# Editing a minibinder against a DUF2849 domain-containing protein

The target was a DUF2849 domain-containing protein from Alphaproteobacteria, or possibly one domain of it.

Target sequence: MKAITGNRLTDGVVVYLAPDGTWTERLEKARLFEKEEAEAALEAARRRVTEIASVYLIEAEPGGKAAGREALRETIRNAGPTVRPDLGKQAAGPR

Starting minibinder, 86 residues: SMAMDRVSRRLEAALDRALDEAANDPNASEDLLTEKMEATIKGFLPEVQRVNAASPHPRRQWADFQERMFRKIDVIFEEFKARMAQ

A model of the two together, with the target as the first chain:
């Protein structure tokens, strides 16, 4: 199956198109497309997006797993540099 | 930085070992290679993330790390294919 991914322009964070049309940072929440509908969905997403760069398809499986060699690349992409200082020790925000 | 270069070399060495293990397995396949490499990368990520967060230039350091690892992954997959063809 396929998922739609890109990078948020403001901070470079890796994002995935969710079923409700919003963008999530979590691949496990991404909408999955069959091969036949993926290209049309990609084109539609590219037309709607003003804040996401480099929108493209990746191979993905249910449960938020990218497939094959792409899984390794996505694991690395998702681990960096947009990891916010608010991961644990640095999160002192007023929430 | 010296710290990121050091952890990157350790990760690359561990990935080379994952290649050897997968290629020598009686059930060798690209799926097996991917599984071993993914486990290896995930094991290193907490240290890599800490080292990167300590950088004065974390976005640039991460981009360099990412590019380095993408090249290493490609090299490993090509080497695996070459070994399977023998």
């Amino acid at each position: 199956m396929k998922a739609i991914t890109g990078n948020r322009l403001t901070d470079g964070v890796v994002v995935y198109l969710a079923p409700d049309g919003t963008w999530t940072e979590r691949l496990e929440k991404a909408r999955l497309f069959e091969k036949e509908e993926a290209e049309a969905a990609l084109e539609a997403a590219r037309r709607r997006v003003t804040e996401i760069a480099s929108v493209y398809l990746i191979e993905a499986e249910p449960g938020g797993k990218a497939a094959g060699r792409e899984a390794l690349r996505e694991t690395i992409r998702n681990a960096g540099p947009t990891v916010r200082p608010d991961l644990g020790k640095q999160a002192a925000g007023p929430r | 930085s010296m710290a990121m270069d050091r952890v990157s070399r350790r990760l690359e060495a561990a990935l080379d070992r994952a290649l050897d293990e997968a290629a020598n397995d009686p059930n060798a396949s690209e799926d097996l290679l991917t599984e071993k490499m993914e486990a290896t990368i995930k094991g290193f990520l907490p240290e890599v993330q800490r080292v990167n967060a300590a950088s004065p230039h974390p976005r640039r350091q991460w981009a360099d790390f990412q590019e380095r690892m993408f090249r290493k992954i490609d090299v490993i997959f090509e080497e695996f294919k070459a070994r399977m063809a023998q």

Every structure and outcome here reflects a computed view of the interface, and none was measured at the bench.

## Helices 2 and 3 near target Leu72 and Arg73

E38Q, in binder helix 2, left predicted binding about level with the starting design. Glu38 had rested against target Leu72, and the glutamine did the same while also reaching target Thr75 with a hydrogen bond. Elsewhere, binder Glu78 formed a salt bridge with target Arg69. These additions brought no clear benefit, so the starting design remained the incumbent.

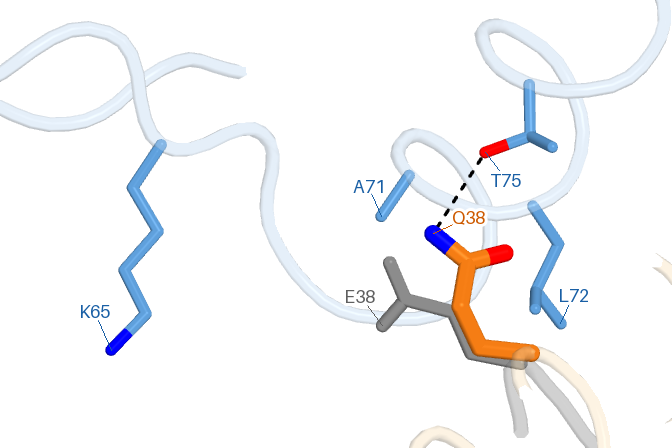
E38Q, with the old side chain in gray, the new one in orange and target Lys65, Ala71, Leu72 and Thr75 in blue. In every panel, a dashed line is a polar contact in that particular model; the text follows the consensus of the predictions, so the two can differ.

D74P, in helix 3, was predicted to bind better and became the incumbent. Asp74 had formed salt bridges with target Arg69 and Arg73, whereas the proline made no consistent contact with the target, so the contacts did not explain the gain. Proline lacks a backbone NH and often bends a helix, which may have changed how helix 3 sat against the target.

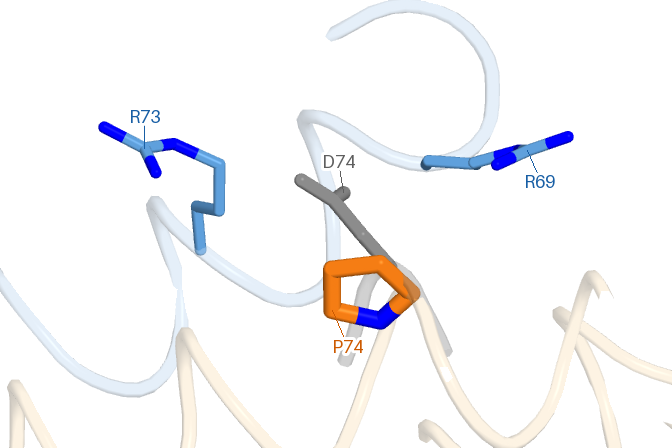
D74P, shown with target Arg69 and Arg73.

## Helix 3 and the target from Ile76 to Val83

With R59W, in helix 3, the design ranked worse than the D74P incumbent. There, Arg59 lay against target Val83, while the tryptophan spread across Pro81, Thr82 and Val83. Wider contact was no advantage, perhaps because a flexible, charged side chain suited this edge of the site better than a rigid aromatic one.

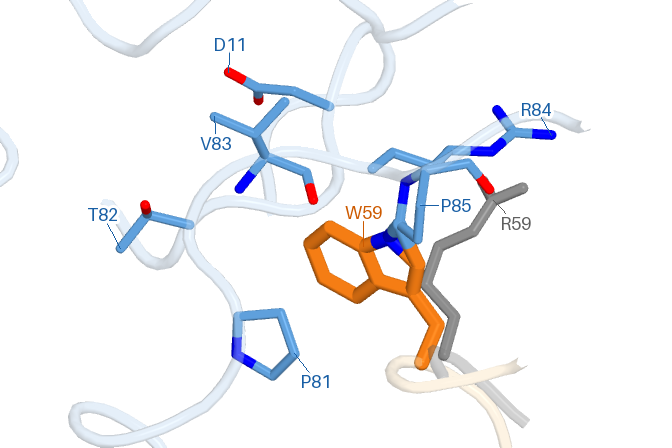
R59W, with target Asp11 and the stretch from Pro81 to Pro85.

Q66H, also in helix 3, made the modelled interaction much weaker. Gln66 had touched target Ile76. The histidine touched both Ile76 and Arg77, but binder Phe70, a turn along the helix, lost its own contact with Ile76. The stiff imidazole ring may have disturbed the fit of its neighbours around that residue.

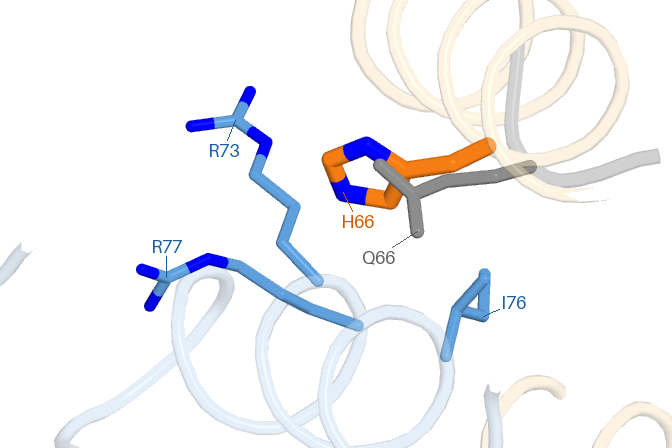
Q66H beside target Arg73, Ile76 and Arg77.

The W62V variant ranked far worse. In the incumbent, Trp62 on helix 3 covered target Ile76, Ala79, Gly80 and Pro81, where a target helix runs into a loop. The variant could not be placed reliably on the target, so the valine's contacts were unknown. A small, branched side chain probably could not replace the broad face of the indole.

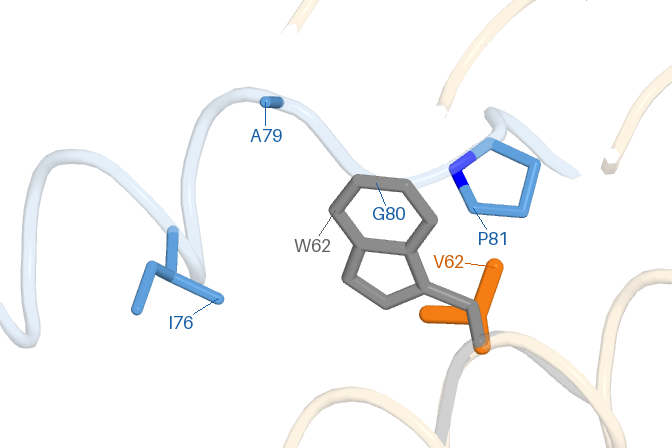
W62V, with the variant superimposed on the earlier design's pose, beside target Ile76, Ala79, Gly80 and Pro81.

## Along binder helix 2

Predicted binding was essentially unchanged by M37F, and the edit was not kept. Phenylalanine met target Leu72 as Met37 had, but binder Ile41 lost its contact with that leucine. The ring seemed to rearrange the hydrophobic packing without improving it.

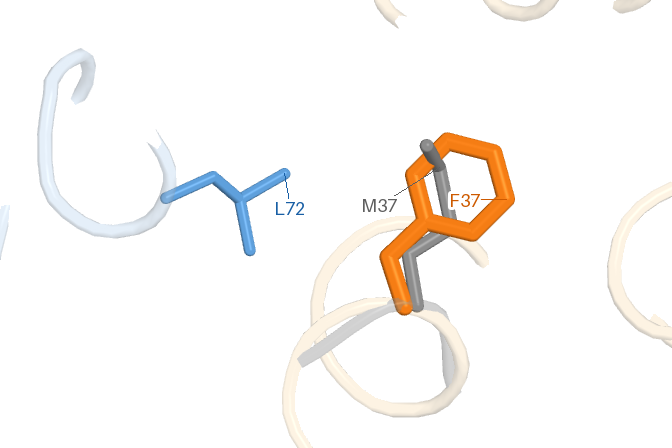
M37F and target Leu72, with the old binder superimposed on the new pose.

E30K strengthened predicted binding, and the incumbent became E30K/D74P. Neither Glu30 nor Lys30 was in stable contact with the target, leaving no direct explanation. Reversing the charge could have altered longer-range electrostatics or interactions within the binder itself.

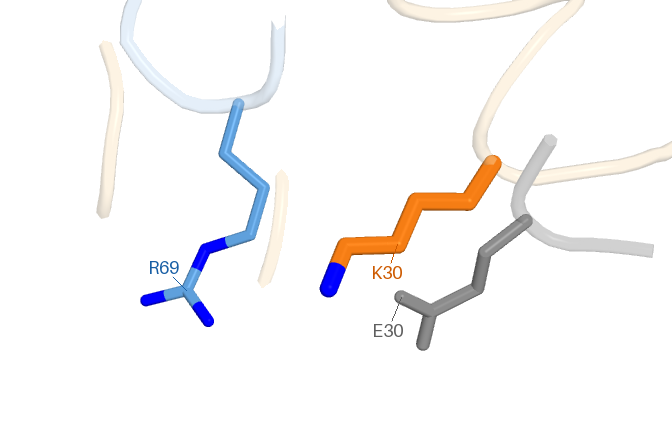
E30K, shown with target Arg69.

L45H was predicted to bind far worse than this new incumbent. Both leucine and histidine sat against target Ala79, but the surroundings shifted. Binder Glu38 left target Leu72 and formed a salt bridge with Lys65, and binder Trp62 lost touch with target Ile76. A polar ring was plausibly a poor partner for the alanine's methyl group, and the new salt bridge did not make up for the disruption.

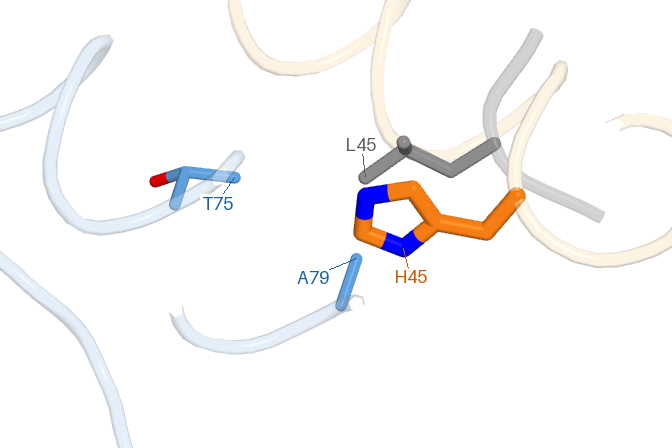
L45H next to target Thr75 and Ala79.

E38Q, now made on E30K/D74P, ranked better and was carried forward. As before, the glutamine preserved the glutamate's contact with target Leu72 and added a hydrogen bond to Thr75. This time it also hydrogen-bonded to the backbone of target Ala66. An amide can donate hydrogen bonds where a carboxylate can only accept them, and the added backbone bond may be why an edit that had been neutral helped in this background.

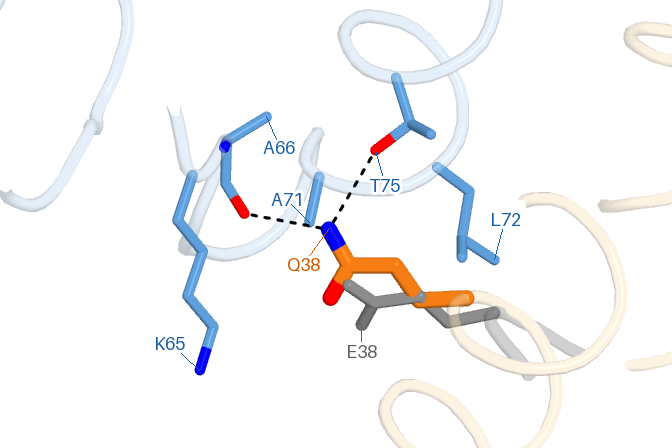
E38Q among target Lys65, Ala66, Ala71, Leu72 and Thr75.

## Around target Leu72 and Ile76

F77M, in helix 3, ranked level with the E30K/E38Q/D74P incumbent, which stayed in place. Phe77 had leaned on target Leu72, and the methionine only grazed it. Loosening this contact at no evident cost suggested that it contributed little.

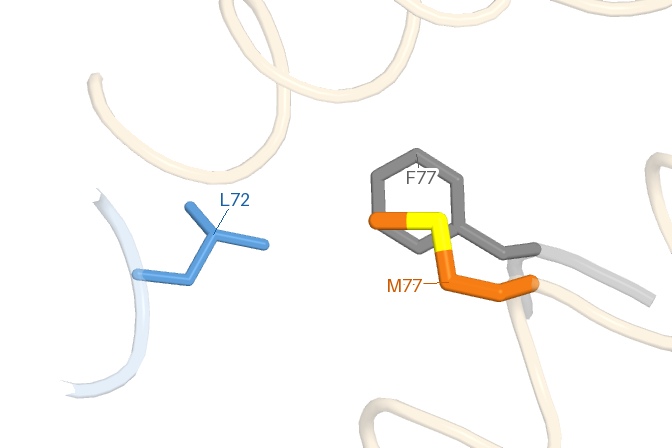
F77M, shown with target Leu72.

Predicted binding was weaker with Q66N. Asparagine retained the amide of Gln66 on a side chain shorter by one methylene, and its contact with target Ile76 became marginal, while binder Phe65 came into contact with that isoleucine. The amide alone was apparently insufficient, and reach or shape may have mattered.

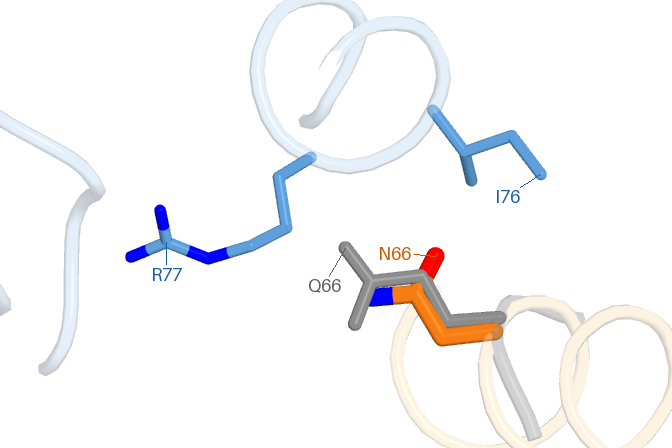
Q66N beside target Ile76 and Arg77.

When M37F was repeated on the current incumbent, the modelled interaction became much weaker. Methionine and phenylalanine both contacted target Leu72, so the contacts gave no reason for the drop. Since the earlier, neutral attempt, the binder had acquired E30K and E38Q. The resulting fit may have left less room for a rigid ring, though neither edit could be singled out as the cause.

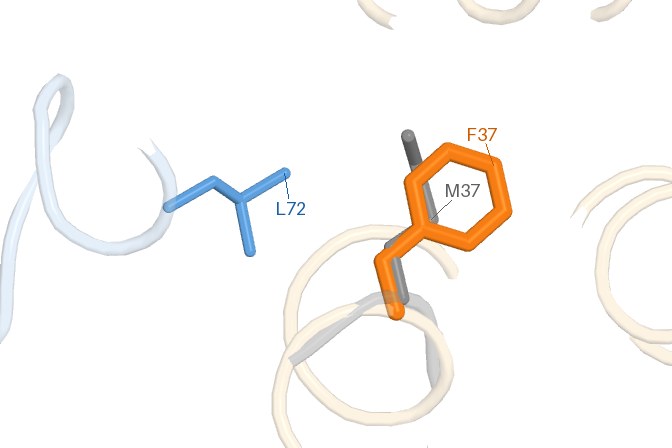
M37F next to target Leu72.

T34W, in helix 2, was predicted to bind much worse. Thr34 had sat against target Leu72, but the tryptophan lay against Arg69 instead, and binder Gln38 lost its hydrogen bond to the target's Ala66 backbone. The indole was probably too large for the threonine's place, and accommodating it may have unsettled the next turn of the helix.

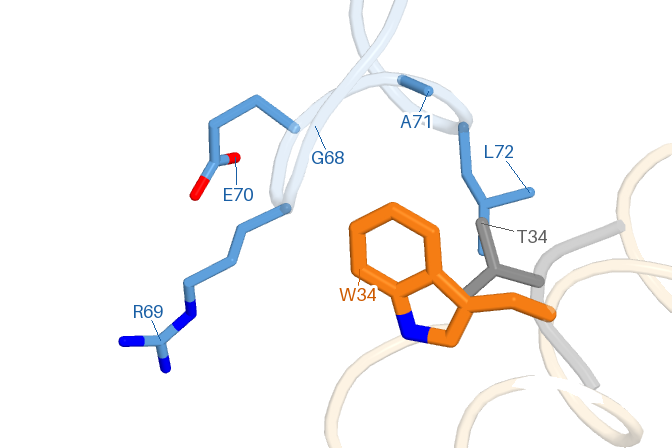
T34W with target Gly68, Arg69, Glu70, Ala71 and Leu72.

Q66E made no appreciable difference to predicted binding and was not adopted. Where Gln66 had rested on target Ile76, the glutamate only brushed Ile76 and Arg77. Asparagine had also loosened the Ile76 contact, so that loosening alone could not account for its poorer result. Glutamate shares glutamine's length and shape, unlike asparagine or histidine, and its charge may have been well tolerated near Arg77.

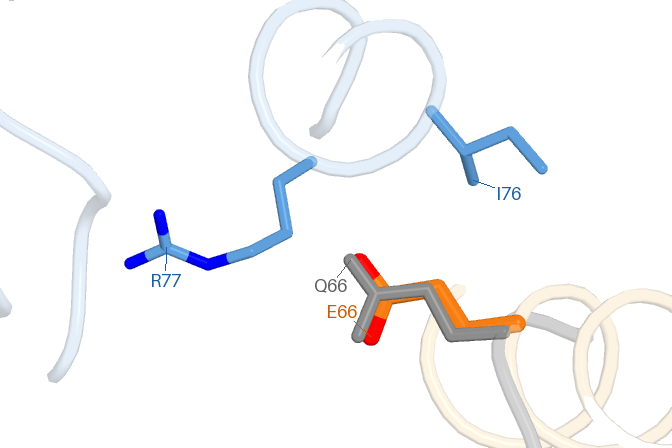
Q66E, shown with target Ile76 and Arg77.

The F70Q variant, altered in helix 3, ranked about the same as the incumbent and was set aside. Phe70 had spanned target Arg73 and Ile76, and the glutamine reached only Arg73. Meanwhile, binder Phe65 picked up a contact with Ile76, and binder Trp62 hydrogen-bonded to that residue's backbone. These gains may have offset the loss of the ring.

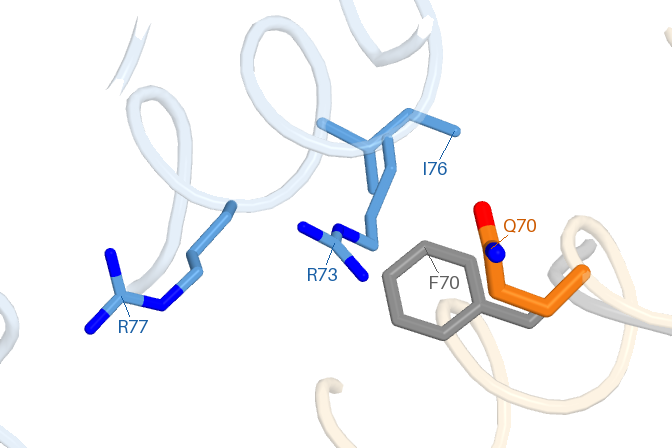
F70Q beside target Arg73, Ile76 and Arg77.

## The target helix from Leu72 to Ala79

K42N, in helix 2, weakened the modelled interaction. Lys42 had lain against target Thr75, which the shorter asparagine scarcely reached, and the hydrogen bond from binder Gln38 to the target's Ala66 backbone disappeared. Lysine's long aliphatic stem may have provided packing that also helped keep Gln38 in position.

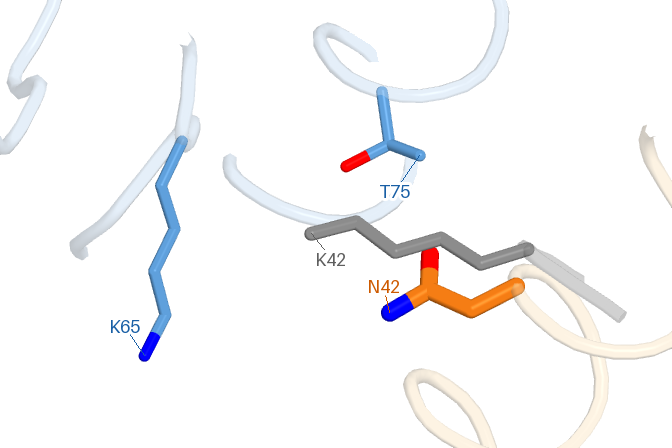
K42N with target Lys65 and Thr75.

With I41L, also in helix 2, predicted binding held steady and the incumbent stood. Leucine contacted target Leu72 and Ile76 just as Ile41 had, although binder Lys42 lost its contact with target Thr75. The position seemed to accept either branching pattern in an aliphatic side chain of this size.

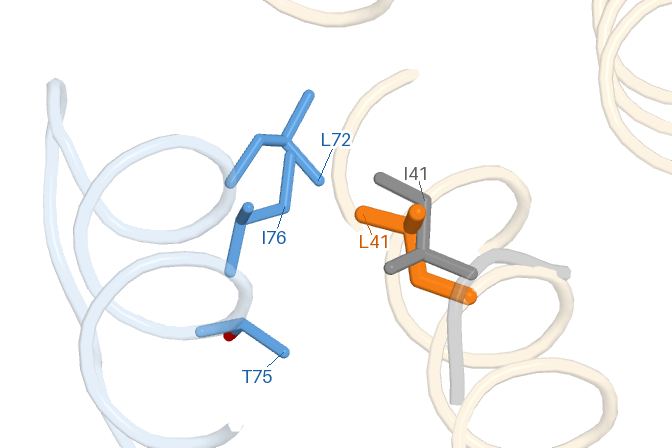
I41L among target Leu72, Thr75 and Ile76.

Q49E, further along helix 2, was predicted to bind worse. Gln49 had hydrogen-bonded to the backbone of target Ala79 and rested against Gln90, while the glutamate made only glancing contact with either. The likely reason was that the glutamine's amide donated its hydrogen bond to a backbone carbonyl, which a charged carboxylate cannot do.

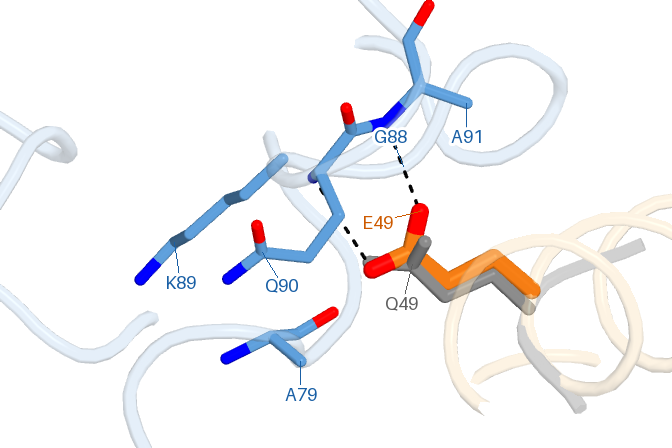
Q49E with target Ala79, Gly88, Lys89, Gln90 and Ala91.

F77I, in helix 3, left the modelled interaction about as strong as before and was not kept. The contact between Phe77 and target Leu72 was lost, and the isoleucine found no lasting partner on the target. Together with F77M, this suggested that the aromatic ring here was dispensable.

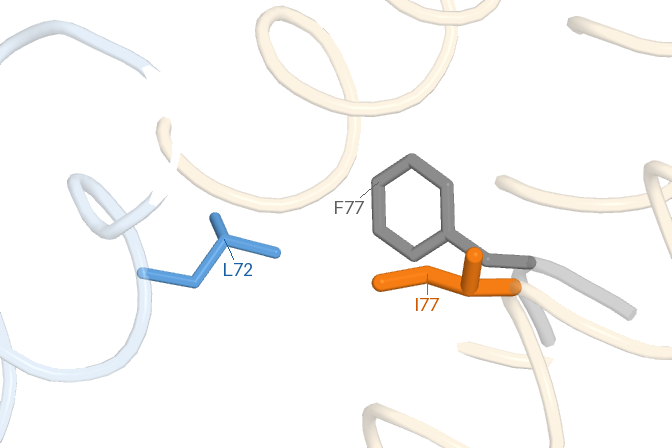
F77I, shown with target Leu72.

## The whole interface

The best design overall was E30K/E38Q/D74P. It was predicted to bind far better than the starting design, and its interface was modelled with confidence.

Final sequence: SMAMDRVSRRLEAALDRALDEAANDPNASKDLLTEKMQATIKGFLPEVQRVNAASPHPRRQWADFQERMFRKIPVIFEEFKARMAQ

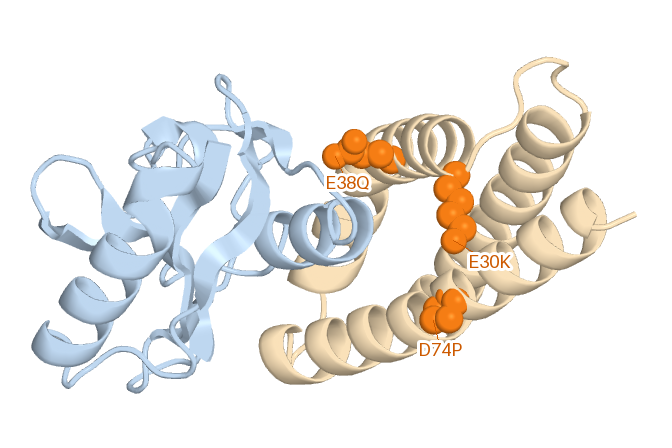
The whole final complex, with the target in pale blue, the binder in pale orange and the side chains changed by E30K/E38Q/D74P as orange spheres.

The predictions favored a binder whose helices 2 and 3 covered the hydrophobic face formed by target Leu72, Ile76 and Ala79. At one end, they favored the broad aromatic Trp62 over the target's helix-to-loop junction and the aliphatic Leu45 against Ala79. At the other, they favored the small Thr34 and flexible Met37 against Leu72. Between these, binder position 41 accepted isoleucine or leucine. Binder Met69 and Ile73 also touched this face but were never varied, while Phe70 and Phe77 each tolerated the replacements tried.

Among the binder's polar positions, the models preferred glutamine at 38 and 49, where it could hydrogen-bond to the target backbone at Ala66 and Ala79, respectively. They also preferred the longer lysine to asparagine at 42, and glutamine or glutamate at 66. Lys30 and Pro74 improved predicted binding without persistent contact with the target, for reasons that remained uncertain.

The changes to avoid, on these predictions, were bulky rings at binder position 34 and, in the final background, 37, along with histidine at 45 or 66, shorter side chains at 42, 62 or 66, and a carboxylate at 49. Added contacts alone did not guarantee stronger predicted binding, and both E38Q and M37F showed that an edit's predicted effect could change with the design that carried it.